Exploring a minibinder's interface with bacterial thioredoxin

The surface around the active-site cysteines of this bacterial thioredoxin poses a chemical problem. It consists largely of loops rich in glycine and alanine, with a few bulky or charged side chains among them. A binder must find a grip on these small residues while compensating any polar groups that it cuts off from water.

The target sequence is: MTDKSILLRCIHCRTINRVATGRLTDNPKCGKCKTFLEFPDRPVDVTAANFDQEILVWPGVVLVEFWASWCGACRMISPAIDELARERPGLLKVAKINVDYESSLGARFGIKATPTFLLYQNGRKLNEIAGALPKTDLERWIDSSIRN

The starting minibinder, 70 residues long, is: SRRAMLAEMADLADQLFPFGIRLGFAPLPGGTIWEYYNKRTKEPREFDDLADYLAFLRRALRRARRRRRR

Computed backbone of the complex, before any changes:
Amino acid sequence: MTDKSILLRCIHCRTINRVATGRLTDNPKCGKCKTFLEFPDRPVDVTAANFDQEILVWPGVVLVEFWASWCGACRMISPAIDELARERPGLLKVAKINVDYESSLGARFGIKATPTFLLYQNGRKLNEIAGALPKTDLERWIDSSIRN
Amino acid sequence: SRRAMLAEMADLADQLFPFGIRLGFAPLPGGTIWEYYNKRTKEPREFDDLADYLAFLRRALRRARRRRRR
């Protein structure tokens, strides 16, 4: 039997907590500061200031979307991205980077068009794909990238 | 070929970036929508044909370079 756990970032002290799935109904608290842990219900806004903490040192899987407010394709898939952030709490973290405010990150990653998705696991980039893919295609891409 | 056209699009994106021009796209069942946005003029454009899009982007780059030289 494989023990399963999820990753939750403490909203008070920012410590990353691993919580066994069998303990989720026990109202888990942060191991460091004892604040009750909360499940994410939306993507995390990532900037140059928090990129390392939210993506590179995150030990799990992170889907990163580079987007912009002027981008019609980005607006079309925004509800699907919000759903992904809610559906796999602690198993798939979803981060959004606004390329208009974060031009240094856009340049660093060579973003050619929006939306562009990166997939990270334990700080390592696994894959990259551009375009506003339908939700099921994006999920398939995520799952295949993790298995490979 | 389509692969060559997509490579050209990526190259044009790099060259257009300093001029405030941004690209986007959405693959849809009926075909891909290709997006152009000029941040300076706030001008959006959409295309449903990749060759037309590239032709437009090439012209946009020539215009932007001429403007900078003035």

All structures and effects on binding described here are computed, not measured.

At the start, the binder's first strand forms backbone hydrogen bonds with target Thr114 and Ala132. Its first helix lies against target Lys112, and its second strand passes target Trp70, Gly72 and Ala73. Each candidate carries mutations in the binder and is compared with the reference, the best design so far, from which it is made.

The first candidate is Ala10→Asp, in the first helix, where alanine rests against target Lys112. Predicted binding is about the same, and the starting design remains the reference. Although a carboxylate could in principle pair with the lysine, the aspartate makes no lasting contact with the target.

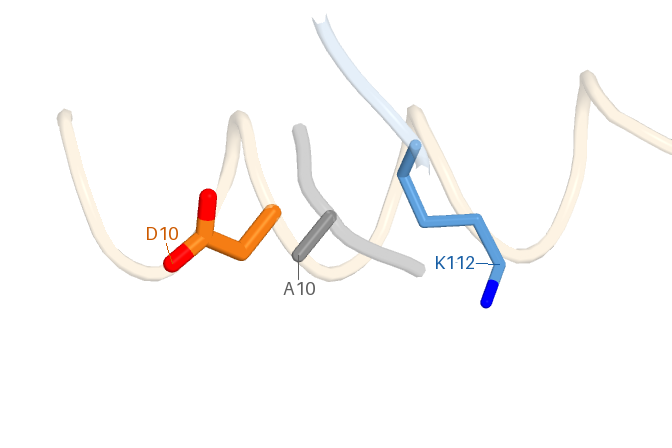
Ala10→Asp beside target Lys112, with the old side chain in gray, the new one in orange and the target in blue. Here and below, any dashes link polar atoms that lie close in one sampled model; a bond that most other predictions lack is treated as absent in the text.

Pro44→Tyr changes a third-strand residue that has no stable contact with the target. This candidate is predicted to bind far better and becomes the reference. The tyrosine lies against target Trp70, while binder Phe17, Arg22 and the backbone of Leu23 gain contacts with target Lys112. Binder Pro27 loses contacts, and Lys39 loses its salt bridge to target Asp100. The benefit could come from the aromatic contact or from the binder settling differently without proline.

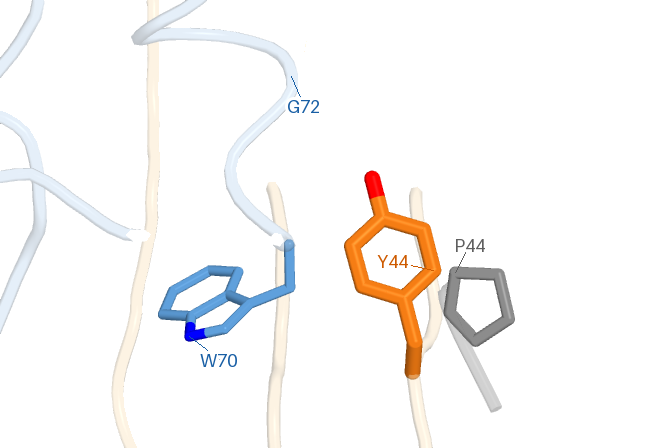
Pro44→Tyr with target Trp70 and Gly72.

Phe25→Tyr adds a hydroxyl to a first-strand ring that sits against target Ala113, Ala130 and Gly131. The mutation is predicted to leave binding essentially unchanged and is not kept. Tyrosine preserves those contacts and the backbone hydrogen bonds to target Thr114 and Ala132, suggesting that the shared ring is what matters.

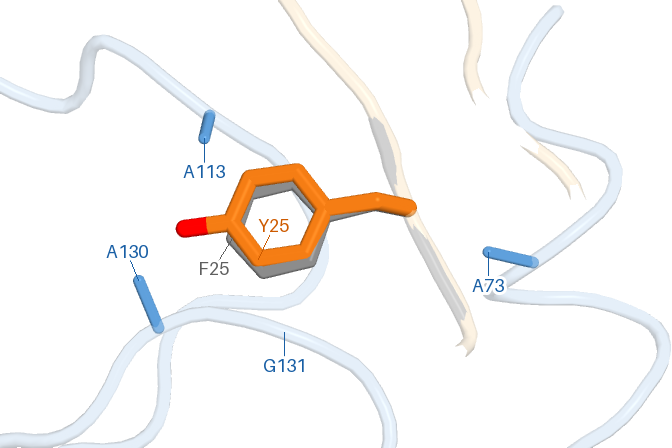
Phe25→Tyr among target Ala73, Ala113, Ala130 and Gly131.

In the second strand, Tyr37→Lys replaces an aromatic neighbor of target Trp70. It is predicted to strengthen binding and is carried forward. Lysine also leans on the tryptophan, so the contacts alone do not explain the gain. One possibility is that its long, positively charged side chain suits the electron-rich indole ring.

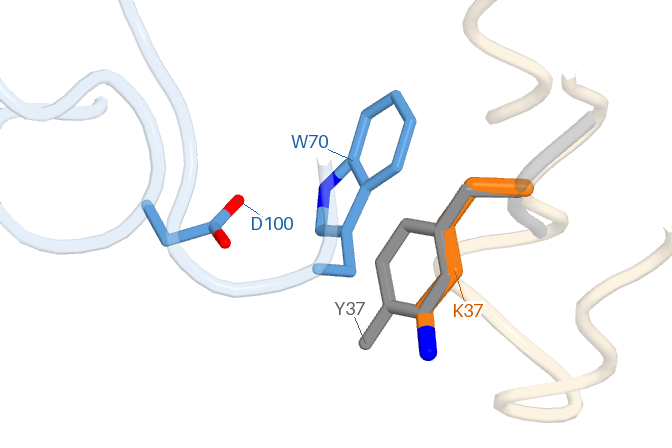
Tyr37→Lys near target Trp70 and Asp100.

Phe17→Arg alters the first helix where phenylalanine touches target Gly110, Ile111 and Lys112. The candidate is predicted to bind worse, so the reference stands. Arginine trades that packing for a hydrogen bond to the backbone of target Ile111. Binder Pro27 gains contacts, but Arg22 and Leu23 let go of target Lys112, and Leu28 leaves target Leu133. The new interactions apparently fail to repay the losses.

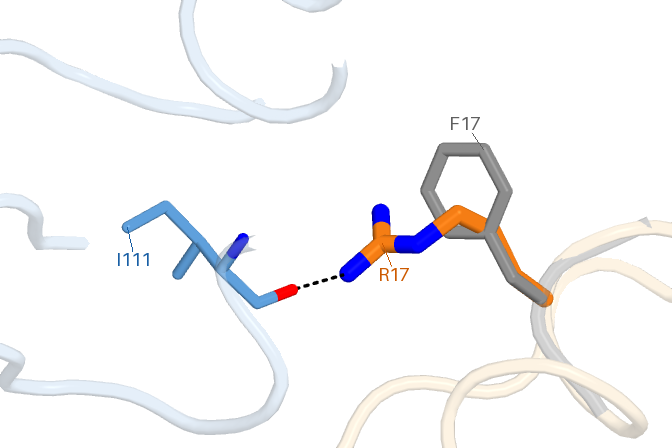
Phe17→Arg beside target Ile111, with the old binder overlaid on the new pose.

Phe17→Arg + Lys37→Tyr + Ala64→Glu changes the ring beside target residues 110 to 112, the lysine on target Trp70, and a second-helix alanine outside the interface. Together they are predicted to diminish binding, and none is retained. Arg17 again bonds to the backbone of target Ile111, Tyr37 touches target Trp70, and Glu64 finds no partner. The surrounding contacts shift just as with Phe17→Arg alone, so the other mutations seem to offer no rescue.

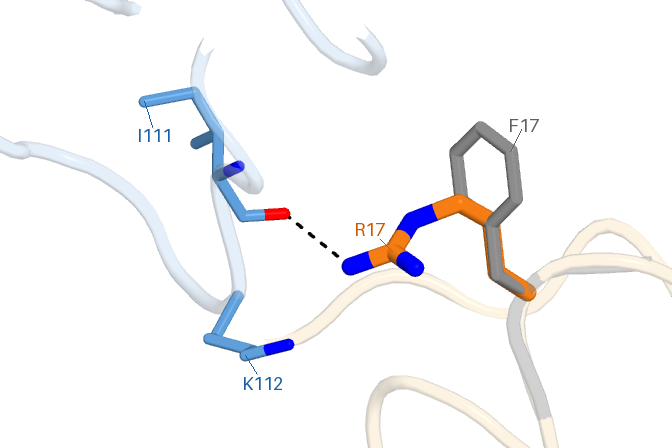
Phe17→Arg with target Ile111 and Lys112, the old binder superimposed on the new pose.

Phe17→Arg + Gly24→Ala + Pro27→Val combines the same helix mutation with two in the first strand. There, glycine only grazes target Trp70 and Thr114, and proline hardly reaches target Ala132. The combination is predicted to boost binding, and all three mutations enter the reference. Ala24 fits against target Trp70 and Cys71, Val27 touches target Leu133 and forms a backbone hydrogen bond with target Ala132, and Arg17 bonds to target Ile111 as before.

Alanine adds a small nonpolar surface, and valine supplies the backbone NH that proline lacks. Since Phe17→Arg alone is unfavorable, the strand mutations probably account for the gain, although neither is tested separately.

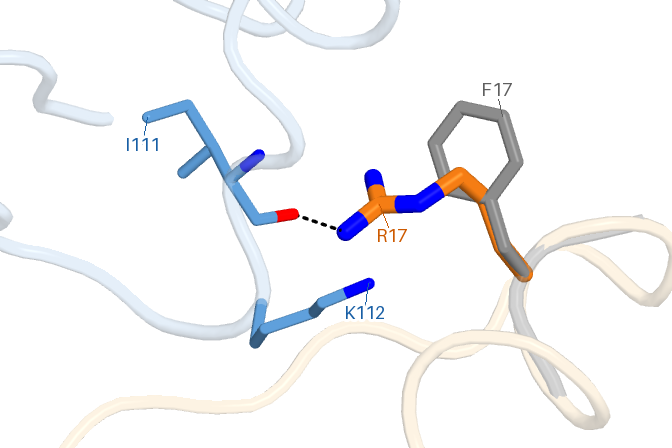
Phe17→Arg near target Ile111 and Lys112, with the old binder laid over the new pose.

Lys39→Leu removes a charge from a binder loop, where lysine now touches target Asp100 and again forms a salt bridge with it. Binding is predicted to stay much the same, and lysine is retained. Leucine only brushes target Trp70 and Asp100. The salt bridge may be worth little, as is common when water competes for both charges.

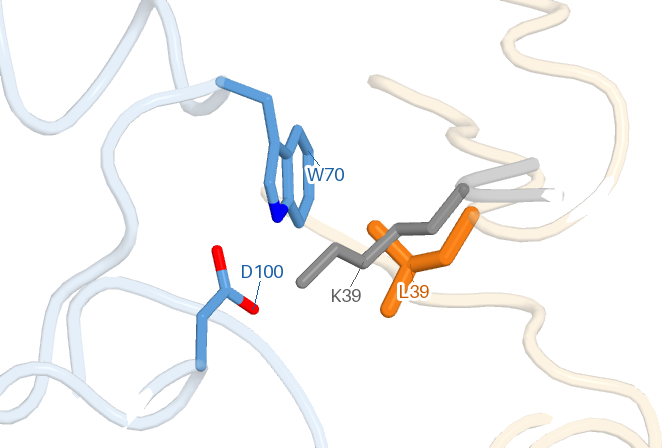
Lys39→Leu with target Trp70 and Asp100.

Next comes Arg22→Asn + Glu35→Ala + Lys39→Arg. In the reference, first-strand Arg22 lies against target Trp70, second-strand Glu35 hydrogen-bonds to the backbone of target Gly72 and Ala73, and Lys39 pairs with target Asp100. This candidate is predicted to bind far worse and is dropped. Asn22 and Arg39 keep their predecessors' contacts, whereas Ala35 makes none, and binder Arg17 comes near the like charge of target Lys112. Losing the glutamate's hydrogen bonds is a plausible cause, though the combination cannot establish it.

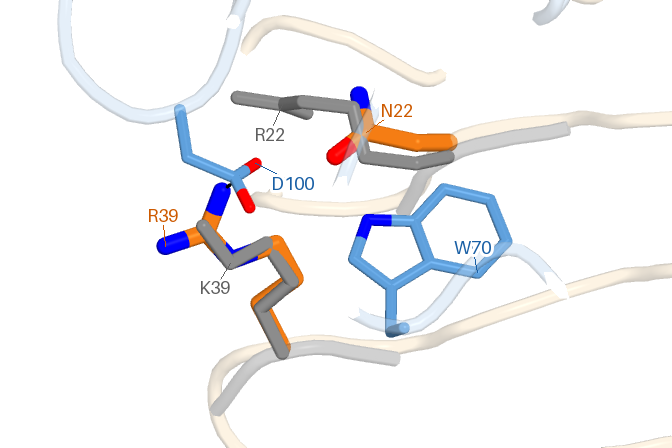
Lys39→Arg and Arg22→Asn beside target Trp70 and Asp100.

Leu23→Phe + Glu35→His + Lys39→Tyr puts rings in place of the first-strand leucine on target Ala113, the glutamate at target Gly72 and Ala73, and the lysine at target Asp100. The set is predicted to weaken binding greatly, leaving the reference as it is. Phe23 keeps the leucine's contacts, and Tyr39 touches target Trp70 and hydrogen-bonds to Asp100. His35 contacts target Trp70, Gly72 and Ala73 but lacks the glutamate's hydrogen bonds. Filling this space may be no substitute for satisfying its polar groups.

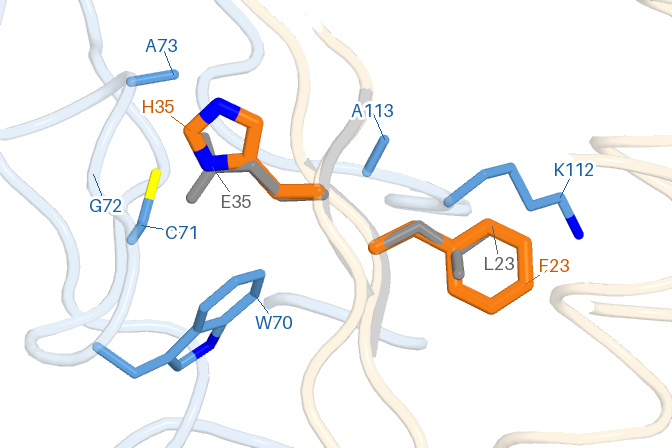
Glu35→His and Leu23→Phe with target Trp70, Cys71, Gly72, Ala73, Lys112 and Ala113.

Lys39→Glu reverses the charge of the loop residue paired with target Asp100. The candidate is predicted to bind about as well as the reference, which stays in place. Glutamate sits close to the aspartate's like charge but gains a hydrogen bond to target Trp70. These effects may cancel, or, as leucine also suggests, the position may contribute little.

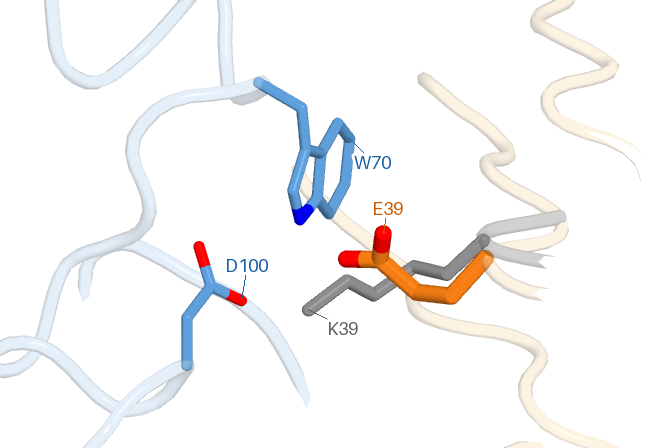
Lys39→Glu near target Trp70 and Asp100.

Tyr44→Thr shrinks a third-strand residue that by now only skims target Trp70 and Gly72. Little change in binding is predicted, and tyrosine stays. Threonine has no persistent target contact, so the ring appears dispensable here. The earlier gain may owe more to removing proline, or later mutations may have made the ring redundant.

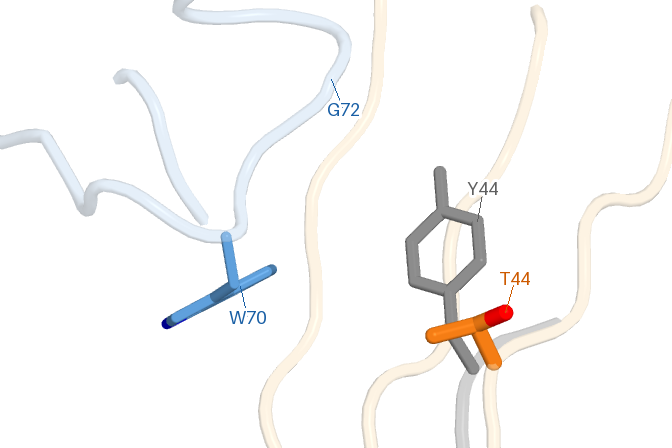
Tyr44→Thr beside target Trp70 and Gly72.

Arg17→Gln + Phe25→Thr + Val27→Met changes the arginine bonded to target Ile111, the ring against target Ala113, Ala130 and Gly131, and the valine at target Ala132 and Leu133. The mutations are predicted to diminish binding sharply and are discarded. Gln17 scarcely reaches its partner, while Met27 preserves the valine's contacts. Thr25 keeps its backbone hydrogen bonds but loses the ring's packing, and binder Leu23 slips off target Ala113. The missing ring is a likely contributor, although it is not isolated here.

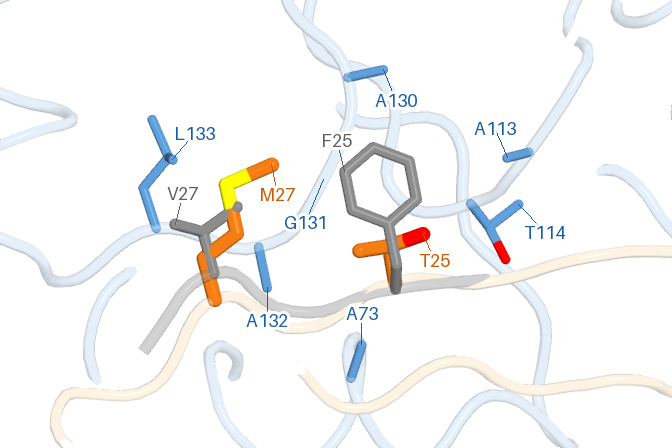
Phe25→Thr and Val27→Met among target Ala73, Ala113, Thr114 and residues 130 to 133.

Leu28→Gln + Glu35→Pro + Lys39→Arg replaces a first-strand leucine resting on target Met76, along with the partners of target Gly72, Ala73 and Asp100. This candidate is predicted to bind far worse and is set aside. Its position on the target cannot be modelled reliably, so there are no new contacts to interpret. On general grounds, proline could both distort the second strand and remove the glutamate's hydrogen bonds.

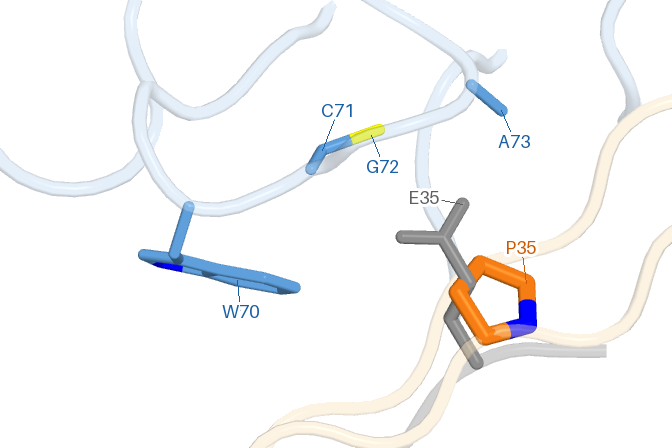
Glu35→Pro with target Trp70, Cys71, Gly72 and Ala73.

Phe25→Val exchanges the ring lying on target Ala113, Ala130 and Gly131 for a branched nonpolar group. It is predicted to weaken binding, so phenylalanine remains. The backbone hydrogen bonds to target Thr114 and Ala132 survive, but the side-chain contacts disappear. Valine suits a strand, yet it seems too short to reach this patch of small residues.

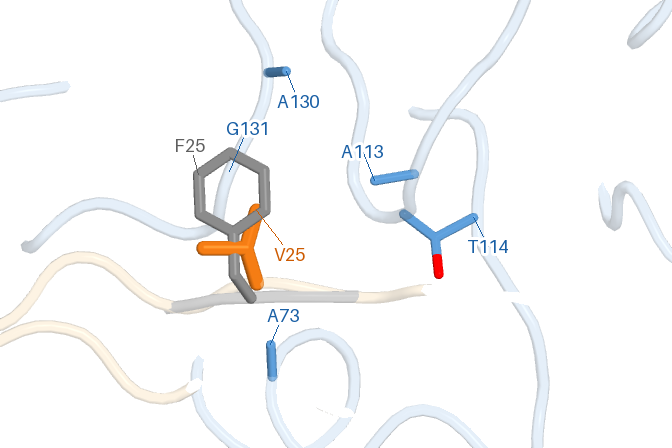
Phe25→Val among target Ala73, Ala113, Thr114, Ala130 and Gly131.

Phe25→Ser puts a small polar group where the ring meets that same patch. The resulting design is predicted to bind far worse and is not adopted. Again only the backbone hydrogen bonds remain. Serine probably costs more than valine because, besides missing the patch, it is less hydrophobic and less inclined to form a strand.

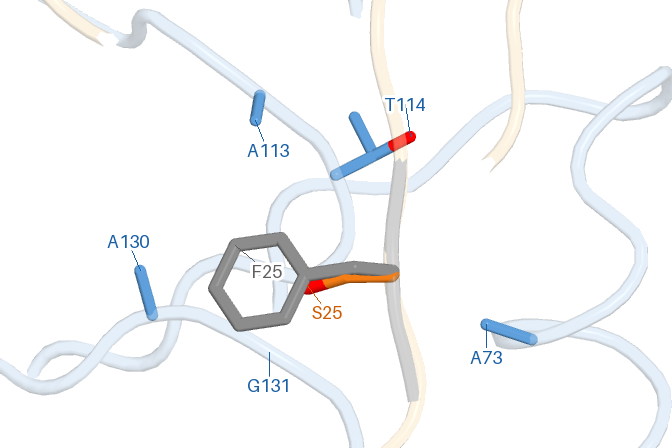
Phe25→Ser with target Ala73, Ala113, Thr114, Ala130 and Gly131.

Glu35→Asp keeps the charge of the residue bonded to the backbone of target Gly72 and Ala73, with one methylene fewer. It is predicted to weaken binding severely, and glutamate is kept. Aspartate makes no sustained target contact, and the binder shifts: its Ala26 and Leu28 leave target Met76, while its Pro29 meets target Pro134. Charge alone appears insufficient. The carboxylate probably has to reach the NH groups exposed at the start of the target helix.

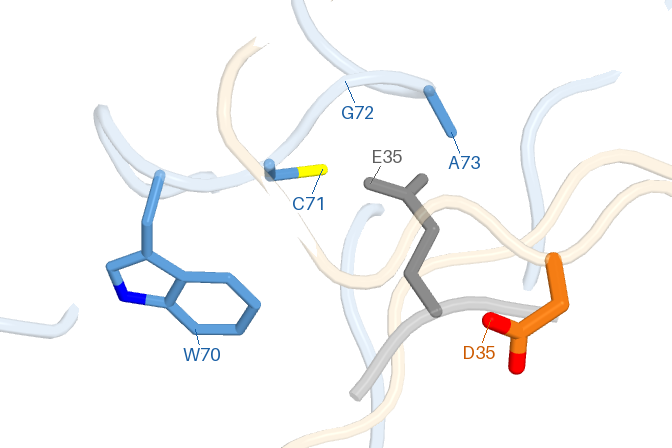
Glu35→Asp near target Trp70, Cys71, Gly72 and Ala73.

Arg22→Glu reverses the charge of a first-strand residue lying against target Trp70. Predicted binding hardly moves, and the reference is unchanged. Glutamate keeps that contact and adds a hydrogen bond to the tryptophan, but it also approaches the negative charge of target Asp100, which may offset any benefit.

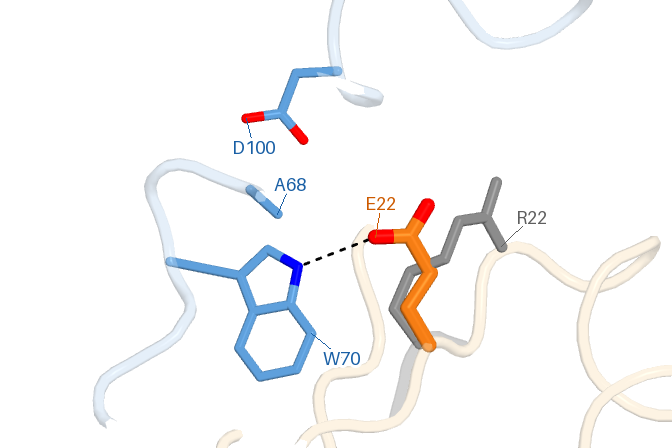
Arg22→Glu with target Ala68, Trp70 and Asp100.

Glu35→Thr places a neutral, strand-favoring residue where glutamate bonds to target Gly72 and Ala73. The mutation is predicted to diminish binding greatly and is rejected. Threonine holds no stable contact, while binder Ala24 parts from target Cys71 and binder Ala26 from target Met76. As with aspartate, losing the hydrogen bonds seems to loosen the neighboring interface too.

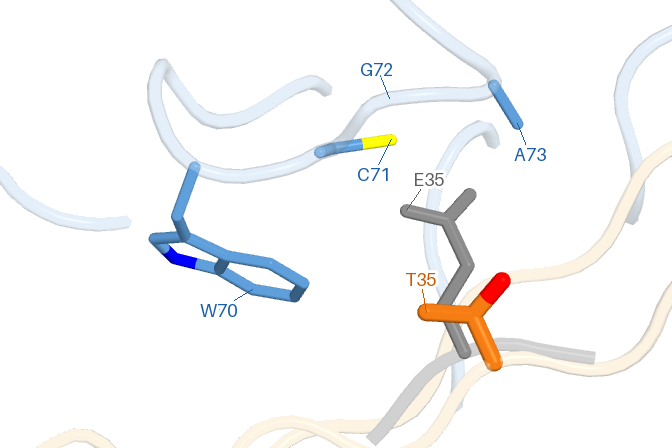
Glu35→Thr beside target Trp70, Cys71, Gly72 and Ala73.

The best design overall carries Phe17→Arg + Gly24→Ala + Pro27→Val + Tyr37→Lys + Pro44→Tyr. It is predicted to bind far better than the starting design, and its interface is modelled with confidence.

Its sequence is: SRRAMLAEMADLADQLRPFGIRLAFAVLPGGTIWEYKNKRTKEYREFDDLADYLAFLRRALRRARRRRRR

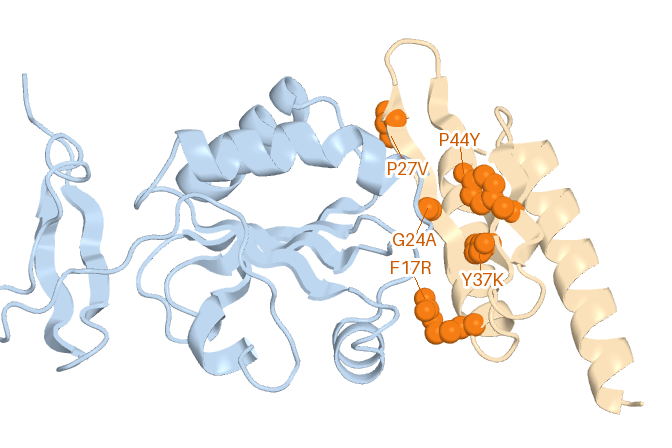
The final complex, with the target in pale blue, the binder in pale orange and side chains that differ from the start as orange spheres.

For this target, the predictions favor a binder strand whose backbone pairs with target Thr114 and Ala132, supported by two demanding side chains. Binder position 25 needs an aromatic ring, phenylalanine or tyrosine, to cover target Ala113, Ala130 and Gly131. Position 35 needs glutamate, whose carboxylate reaches the backbone of target Gly72 and Ala73.

Around these, the predictions favor alanine at binder position 24 and valine at 27, judged together, and lysine over tyrosine at 37, beside target Trp70. Arginine at 17 is part of a predicted gain only alongside those two first-strand mutations. Positions 10, 22 and 39 tolerate the single substitutions tried, and position 44 accepts tyrosine or threonine. The predictions argue against small side chains at 25, replacement of the glutamate at 35, and probably proline in the strand positions tested. They also give little reason to rely on a salt bridge to target Asp100.